# Computational notebook: a nanobody against the ribosomal silencing factor RsfS

## The starting design

The target is the ribosomal silencing factor RsfS from Bacteroidales, a protein that helps keep ribosomal subunits from joining. The binder is a nanobody. Structures and effects on binding alike come from computation, not from laboratory measurement.

Target, RsfS: MVVKKIENKLSQIMVEIAIKGMQDKKAKDITTIDLRNVEGSLFDYYVICTGNSPSHVDTISEAVDLEIKKSTGINPKKVEGLQNCQWVLLDYFDVIVHVMLEETRDFYKIEQMWKDAPQKHLENIE

Starting binder, nanobody: QVQLVESGGGLVQAEGSLRLSCLVSGDLFDRALLGWYRQAPGKQREFVARILTERLISYADSVRGRFTISKDNSKKTLYLQMGSLQPEDTAVYYCRLTHVDTYWGQGTQVTVSS

Modelled complex:
Amino acid sequence: MVVKKIENKLSQIMVEIAIKGMQDKKAKDITTIDLRNVEGSLFDYYVICTGNSPSHVDTISEAVDLEIKKSTGINPKKVEGLQNCQWVLLDYFDVIVHVMLEETRDFYKIEQMWKDAPQKHLENIE
Amino acid sequence: QVQLVESGGGLVQAEGSLRLSCLVSGDLFDRALLGWYRQAPGKQREFVARILTERLISYADSVRGRFTISKDNSKKTLYLQMGSLQPEDTAVYYCRLTHVDTYWGQGTQVTVSS
């Protein structure tokens, strides 16, 4: 269907824009998970990264939000976790952005939950 | 060792309701992806619902709006509230936990009569 094809293209673009925001603020261990073939998934992609402190998580989250807004005009449907910045979730409908402290990311192991879905692990920018 | 024990299945009339429970032993409950799957006779096991956090919930299209997944971290119990049940919902329902490894319960039978 034409509508579904357009939505897939937009979600792929949003993933790249989220990655740019993450990289601009030196987020670590950026990982994308392609959920399009996962039964019951409401989402096309997860984009996950690590911040080294709550203030860094906040900064990365703000950068992702600003970058997507500048490039697409889209605001997140919901943002969660800004109160303590251990795990900030930005819900962009088809794309969920996860900005996490390392210990929180290790606690949940989201990549392992979805190990059967295609994943990309980006090299850190130093 | 992680063990999952389902309960709450039974025989129910069409349009009725049923609440399934899954008690999880071990220390993975709070951090794992939890879910319900079902298998009708002669069919493959199919996804029903999953939850990681109250924000990260998914449902199969066939149950969306009728079923509600939830969890109680203090009781280490996963729930499936099933409403507007139809004969097509008849199946063995399985609790699933995924973290590094995947664990399954033994299942509980749900039978919906017309």

Residues are numbered sequentially along each chain. The nanobody sits across a target helix (F107 to W114), neighbouring strands (including E80, W87 and L89) and the loop around E39 and G40. In CDR1, binder R31 packs against F107, and L33 against M113 and W114. In CDR2, the R50 side chain hydrogen-bonds to the backbone of E39, L52 meets Y108 and M113, T53 and L56 rest on W87, and R55 forms salt bridges with E80 and D91. In CDR3, the H99 side chain hydrogen-bonds to the backbone of F107 and Y108, while V100 touches K109 and bonds to K115 through its own backbone. Framework residue F47 covers E39 and G40.

This design is the first parent sequence. Each mutant is compared with the current parent, and replaces it only if predicted to bind better.

## L56T

For the L56T mutant, predicted binding is much weaker. Binder L56 packs on W87 and L89 of the target; T56 has no reliably modelled position there. Threonine is smaller and more polar, which probably suits this greasy surface less well. L56 stays.

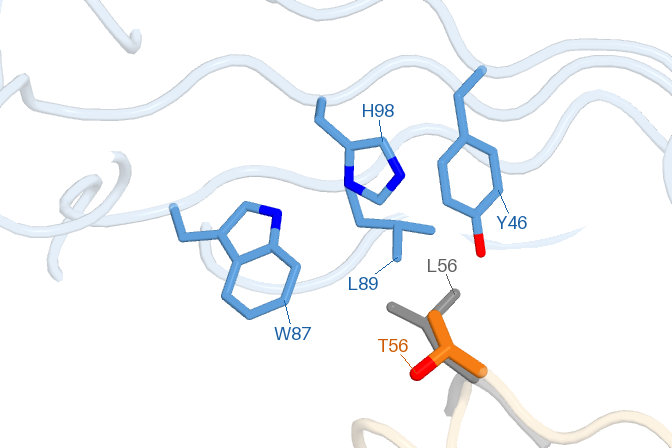
Close-up of L56T, with the old side chain in gray, the new one in orange and target residues Y46, W87, L89 and H98 in blue. These views use one predicted model apiece and draw its polar contacts as dashes; some don't hold up in repeat predictions, and the text doesn't count them.

## H99N

The H99N mutant falls far behind in the prediction. H99 hydrogen-bonds to the backbone of target F107 and Y108 and packs on K109, whereas N99 is not placed with confidence. Asparagine is also polar but smaller and lacks the ring, so it may not replace this combination of contacts. H99 stays.

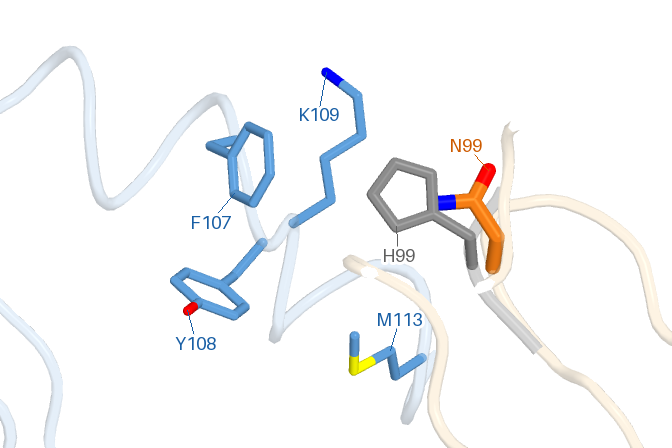
Close-up of H99N beside target residues F107, Y108, K109 and M113.

## L56M

The L56M mutant underperforms the parent sequence in silico, though not by the widest of margins. M56 still packs on W87 but exchanges L89 for H98. Methionine is hydrophobic too, so greasiness alone does not seem to be enough; the altered fit may matter. The parent is unchanged.

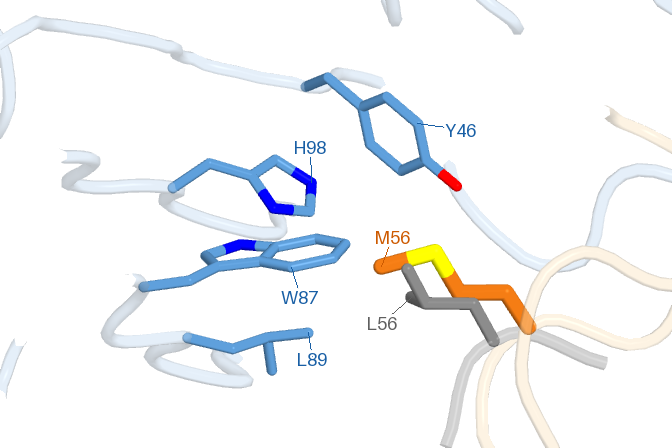
Close-up of L56M beside target residues Y46, W87, L89 and H98.

## R31S and I57Y

With R31S and I57Y together, predicted affinity decreases sharply. S31 packs on F107 and Y108 and even gains a hydrogen bond to the F107 backbone, while residue 57 stays at the margin near L42 either way. H99, however, loses its bond to the Y108 backbone. That loss may contribute, but the contacts do not fully explain so large a drop, nor divide it between the edits. Neither is kept.

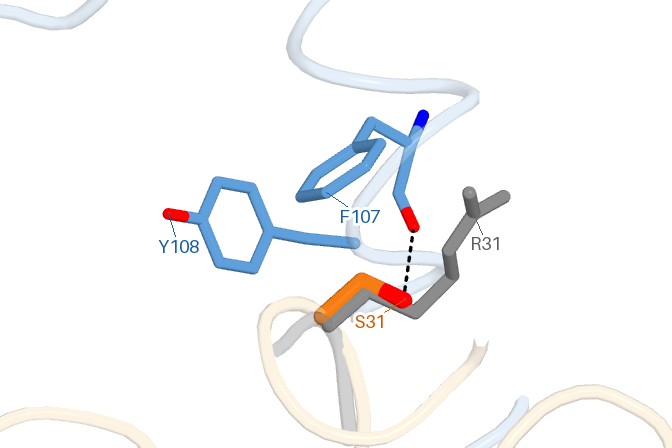
Close-up of R31S beside target residues F107 and Y108.

## L56Y

Predicted binding is greatly reduced in the L56Y mutant. The leucine's packing on W87 and L89 gives way to a tyrosine with no dependable modelled position. Tyrosine is bulkier and carries a polar hydroxyl, so it may be hard to accommodate here. L56 remains.

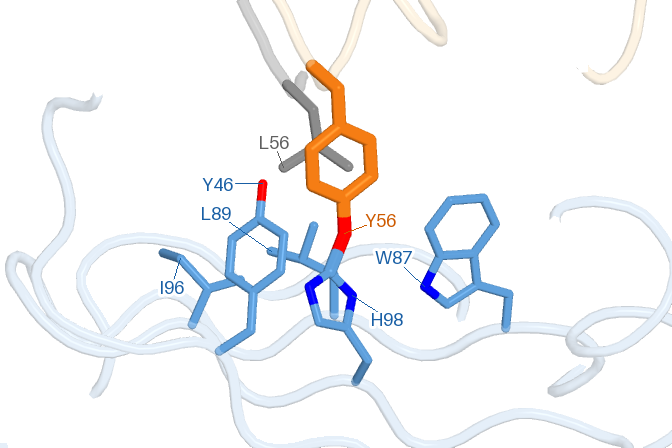
Close-up of L56Y beside target residues Y46, W87, L89, I96 and H98.

## S58E

The S58E mutant outperforms the parent sequence in silico. S58 lies at the edge of the interface, near G40 and S41. E58 packs on S41, L42 and F43, and its side chain hydrogen-bonds to the backbone of L42. The longer, polar side chain probably helps by reaching a loop that serine hardly engages. S58E is carried forward in the new parent sequence.

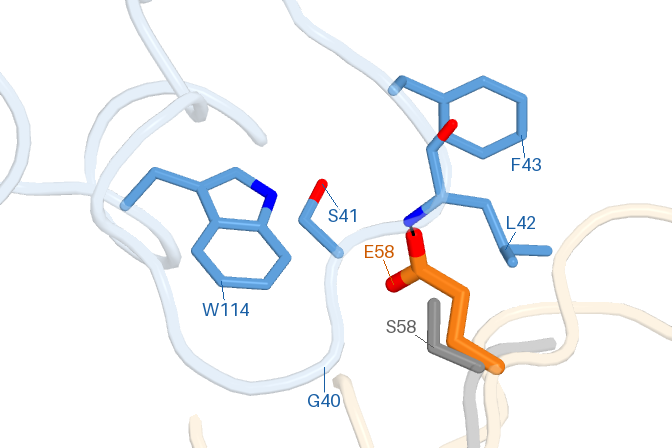
Close-up of S58E beside target residues G40, S41, L42, F43 and W114.

## L52F and R55I

Joining L52F with R55I gives stronger predicted binding. F52 keeps Y108 and M113 and adds W87 and I110, a gain that fits a larger aromatic side chain among hydrophobic neighbours. I55 gives up arginine's salt bridge with E80 but packs on K78, E80, L89 and D91. Nearby, L56 trades W87 for I96. The edits are not separated, so neither earns the credit alone. Both join S58E in the parent.

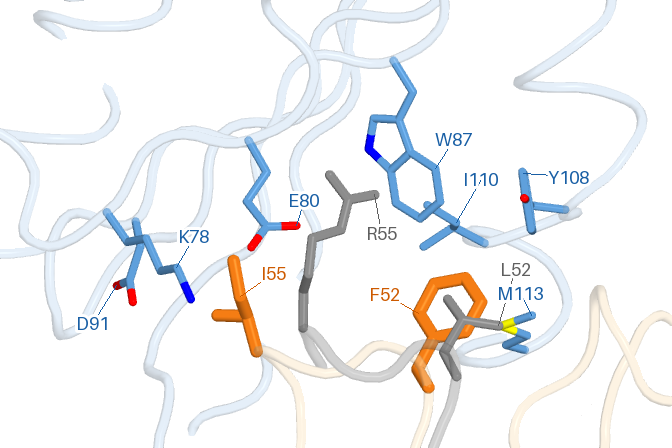
Close-up of L52F and R55I beside target residues K78, E80, W87, D91, Y108, I110 and M113.

## L33F and R50H

The mutant with L33F and R50H comes out far behind in the prediction. L33 packs on M113 and W114; R50 packs on W114 and bonds to the E39 backbone. Neither replacement is confidently positioned. The larger F33 and the shorter H50 may each disturb the fit, but the pair cannot be untangled. Both original residues stay.

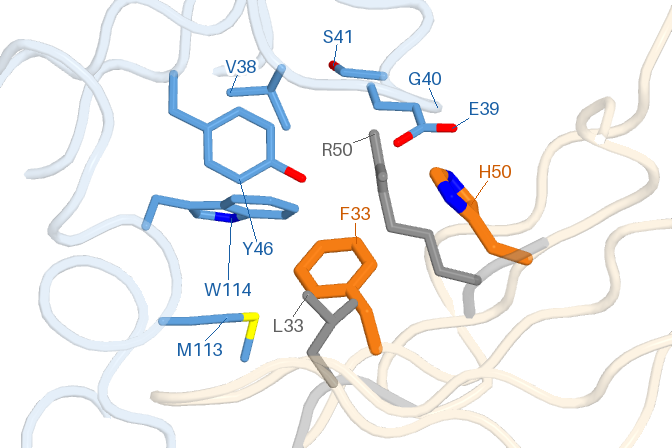
Close-up of L33F and R50H beside target residues V38, E39, G40, S41, Y46, M113 and W114.

## R31I and E58G

R31I plus E58G makes predicted binding much weaker. I31 still packs on F107 and Y108, but G58, which has no side chain, loses the glutamate's hydrogen bonds to S41 and the L42 backbone, along with its packing on S41, L42 and F43. That loss is a likely contributor, although the loss of arginine's charge at 31 could also count. R31 and E58 stay.

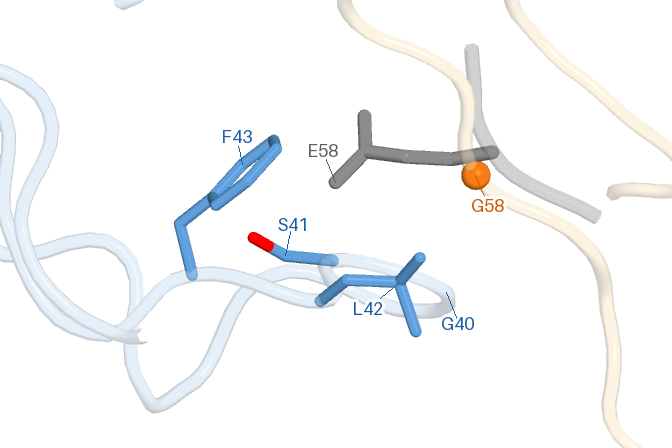
Close-up of E58G beside target residues G40, S41, L42 and F43.

## L56D

Predicted affinity drops steeply for the L56D mutant. In the current parent, L56 packs on F43, L89 and I96; D56 has no settled place in the model. A negative charge is presumably a poor match for these hydrophobic residues. L56 stays.

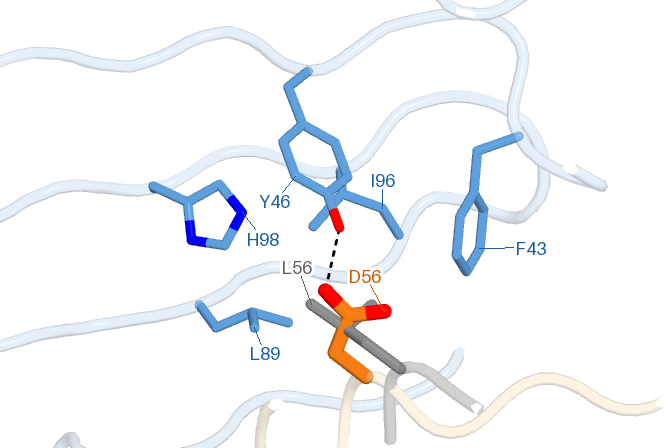
Close-up of L56D beside target residues F43, Y46, L89, I96 and H98.

## R31S and V100A

Carrying R31S and V100A, the mutant is predicted to bind less well. S31 retains packing on F107 and Y108, but A100 makes only marginal contact where valine packs on K109 and its backbone bonds to K115. H99 also loses its bond to the Y108 backbone. Alanine's smaller side chain may fill the site less well, though the share due to each edit is unknown. The parent stands.

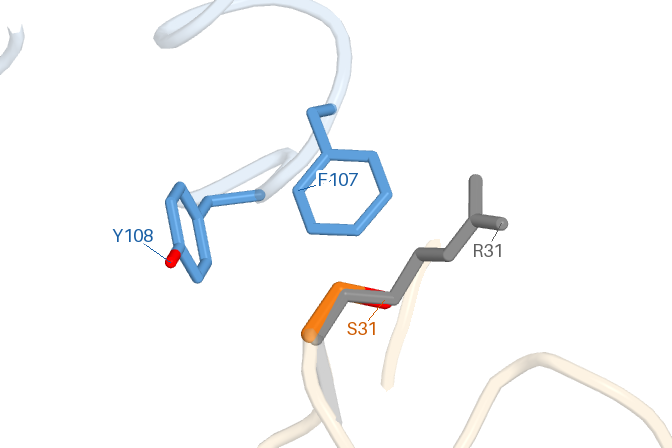
Close-up of R31S beside target residues F107 and Y108.

## T98Y and H99I

Together, T98Y and H99I leave predicted binding far weaker. T98 packs on M113, and H99 holds the backbone of F107 and Y108; neither new side chain is modelled with confidence. Isoleucine cannot make histidine's side-chain hydrogen bonds, a plausible part of the loss. The effect of T98Y is not isolated. Neither edit is kept.

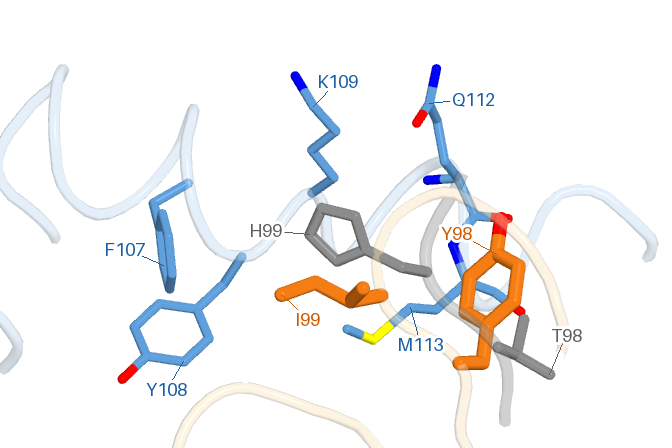
Close-up of T98Y and H99I beside target residues F107, Y108, K109, Q112 and M113.

## T53I and Y59G

Predicted binding is improved by the combination of T53I and Y59G. I53 keeps W87 and adds Y108, consistent with a more hydrophobic side chain beside aromatic residues. Y59 is only marginally near G40, and G59 makes no steady contact. V100 also gains packing on Q112. The I53 contacts offer the clearer rationale, but the edits are untested apart. Both enter the parent sequence, alongside S58E, L52F and R55I.

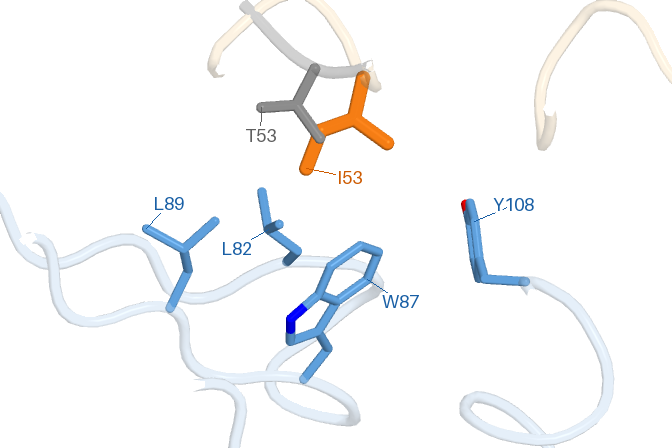
Close-up of T53I beside target residues L82, W87, L89 and Y108.

## I55L

For the I55L mutant, predicted binding is essentially unchanged. Isoleucine and leucine both pack on E80 and L82, and they are similar in size and greasiness, which fits the result. The parent keeps I55.

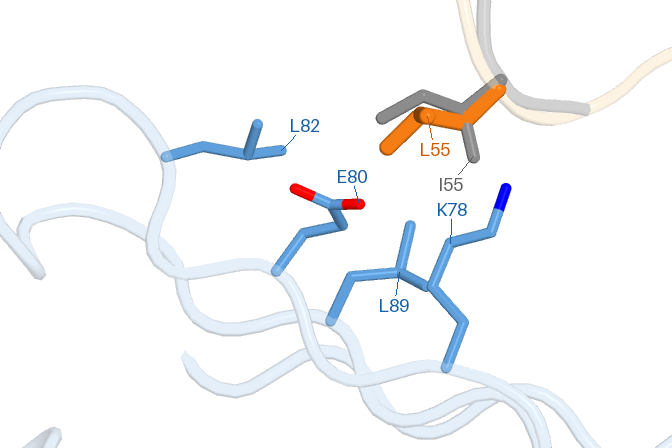
Close-up of I55L beside target residues K78, E80, L82 and L89.

## R50E and L56V

The R50E and L56V mutant fares much worse in the prediction. R50 bonds to the E39 backbone and packs on W114, while L56 covers F43, L89 and I96; neither replacement has a trustworthy pose. Placing a negative charge near E39 is probably unfavourable, but V56 may contribute too. Both edits are dropped.

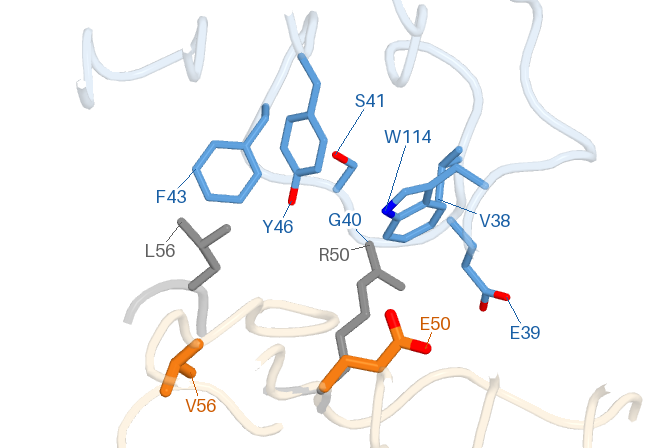
Close-up of R50E and L56V, laid onto the earlier design's pose, beside target residues V38, E39, G40, S41, F43, Y46 and W114.

## R31S and I53F

Pairing R31S with I53F sharply lowers predicted affinity. F53 retains W87 and Y108 and adds L82, yet I55 loses E80, H99 loses its bond to the Y108 backbone and V100 loses Q112. The bulkier phenylalanine may disturb its surroundings, but R31S could share the blame. The parent keeps R31 and I53.

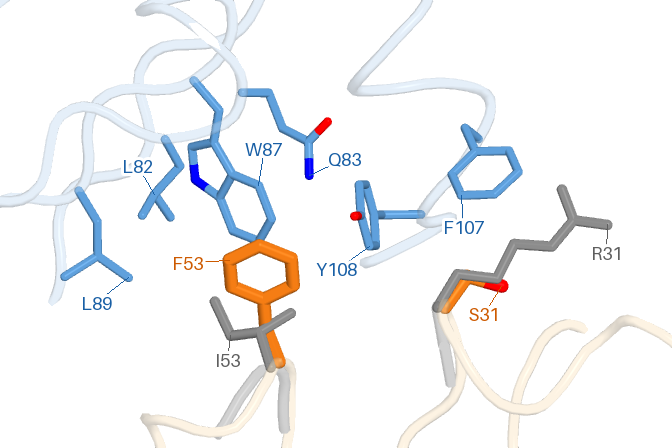
Close-up of R31S and I53F beside target residues L82, Q83, W87, L89, F107 and Y108.

## R31Y and L56V

A mutant with R31Y and L56V binds far more weakly in the prediction. Y31 keeps Y108 but not F107, and V56 keeps F43 but not L89 or I96. Bonds from F47 to E39, H99 to Y108 and V100 to K115 also disappear. Valine's smaller size may explain its reduced packing; the separate effects remain unresolved. Neither edit is retained.

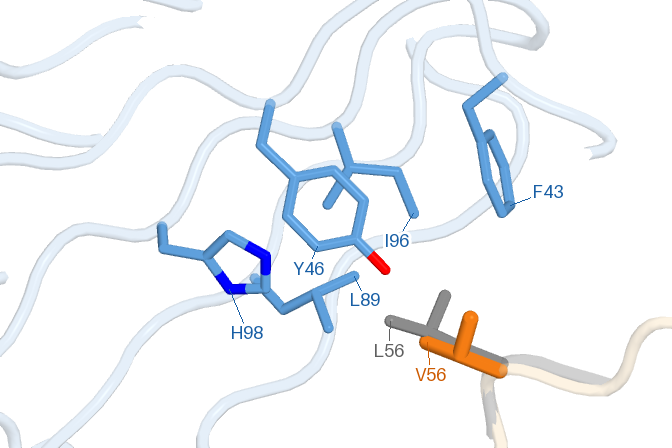
Close-up of L56V beside target residues F43, Y46, L89, I96 and H98.

## R31K and L33D

With R31K and L33D, predicted binding is reduced. K31 preserves both the positive charge and the packing on F107 and Y108. D33 makes only marginal contact with M113 and W114, where its charge probably suits the hydrophobic surface less well than leucine. This points towards L33D without proving it. The parent is unchanged.

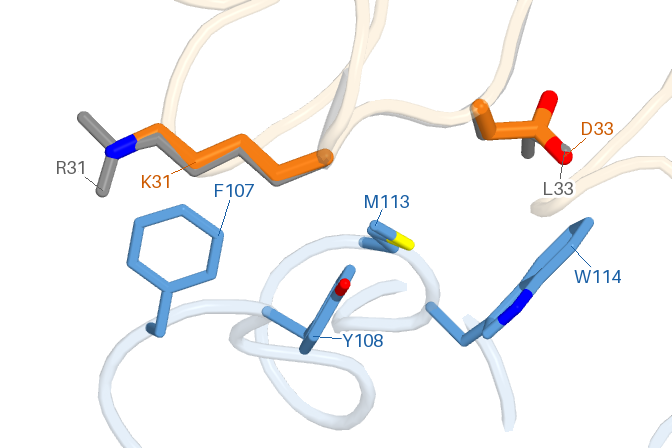
Close-up of R31K and L33D beside target residues F107, Y108, M113 and W114.

## D30N and I55Y

The D30N and I55Y mutant is predicted to bind about as well as the parent sequence. Residue 30 remains peripheral near Y108. Y55 exchanges E80 and L82 for K78, L89 and D91, including a hydrogen bond to D91. These gains and losses may balance. Neither edit is carried forward.

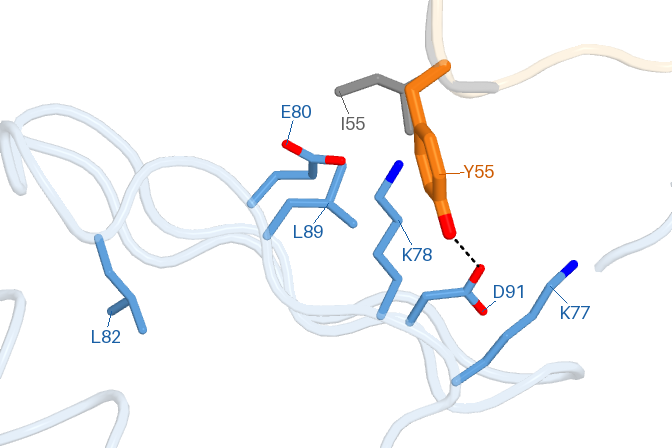
Close-up of I55Y beside target residues K77, K78, E80, L82, L89 and D91.

## The final design

The overall best design carries L52F, T53I, R55I, S58E and Y59G, and is predicted to bind far better than the starting nanobody. Its modelled interface is confident.

Final binder, nanobody: QVQLVESGGGLVQAEGSLRLSCLVSGDLFDRALLGWYRQAPGKQREFVARIFIEILIEGADSVRGRFTISKDNSKKTLYLQMGSLQPEDTAVYYCRLTHVDTYWGQGTQVTVSS

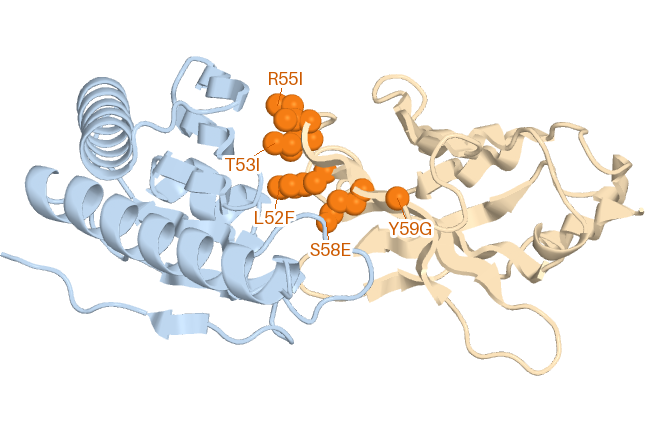
The whole final complex, with the target in pale blue, the binder in pale orange and the side chains that differ from the start as orange spheres.

## What this target wants from a binder

The predictions favor a hydrophobic CDR2 centre. Leucine at 56 meets F43, L89 and I96, and threonine, methionine, tyrosine and aspartate each do worse there alone; valine also fails to help, though only tested in company. Phenylalanine at 52 and isoleucine at 53 suit the surface around W87 and Y108, with the caveat that each arrived with another edit. Position 55 is more forgiving: isoleucine and leucine are level, and tyrosine, paired with D30N, is close.

At the rim, glutamate at 58 is favored for reaching S41 and L42. Histidine at 99 is worth keeping for its bonds to the F107 and Y108 backbone, since asparagine alone is predicted to be much worse. Arginine at 50, leucine at 33 and valine at 100 also look worth keeping, but their replacements were tested only in pairs. The same doubt applies to arginine at 31, where several substitutes preserve much of the contact yet none comes out ahead.

What to avoid, on these predictions, is polarity or charge at 56, loss of H99, and, more tentatively, an acid at 33 or 50. Extra contacts alone are no guarantee: F53 gains one in a mutant that still falls far behind.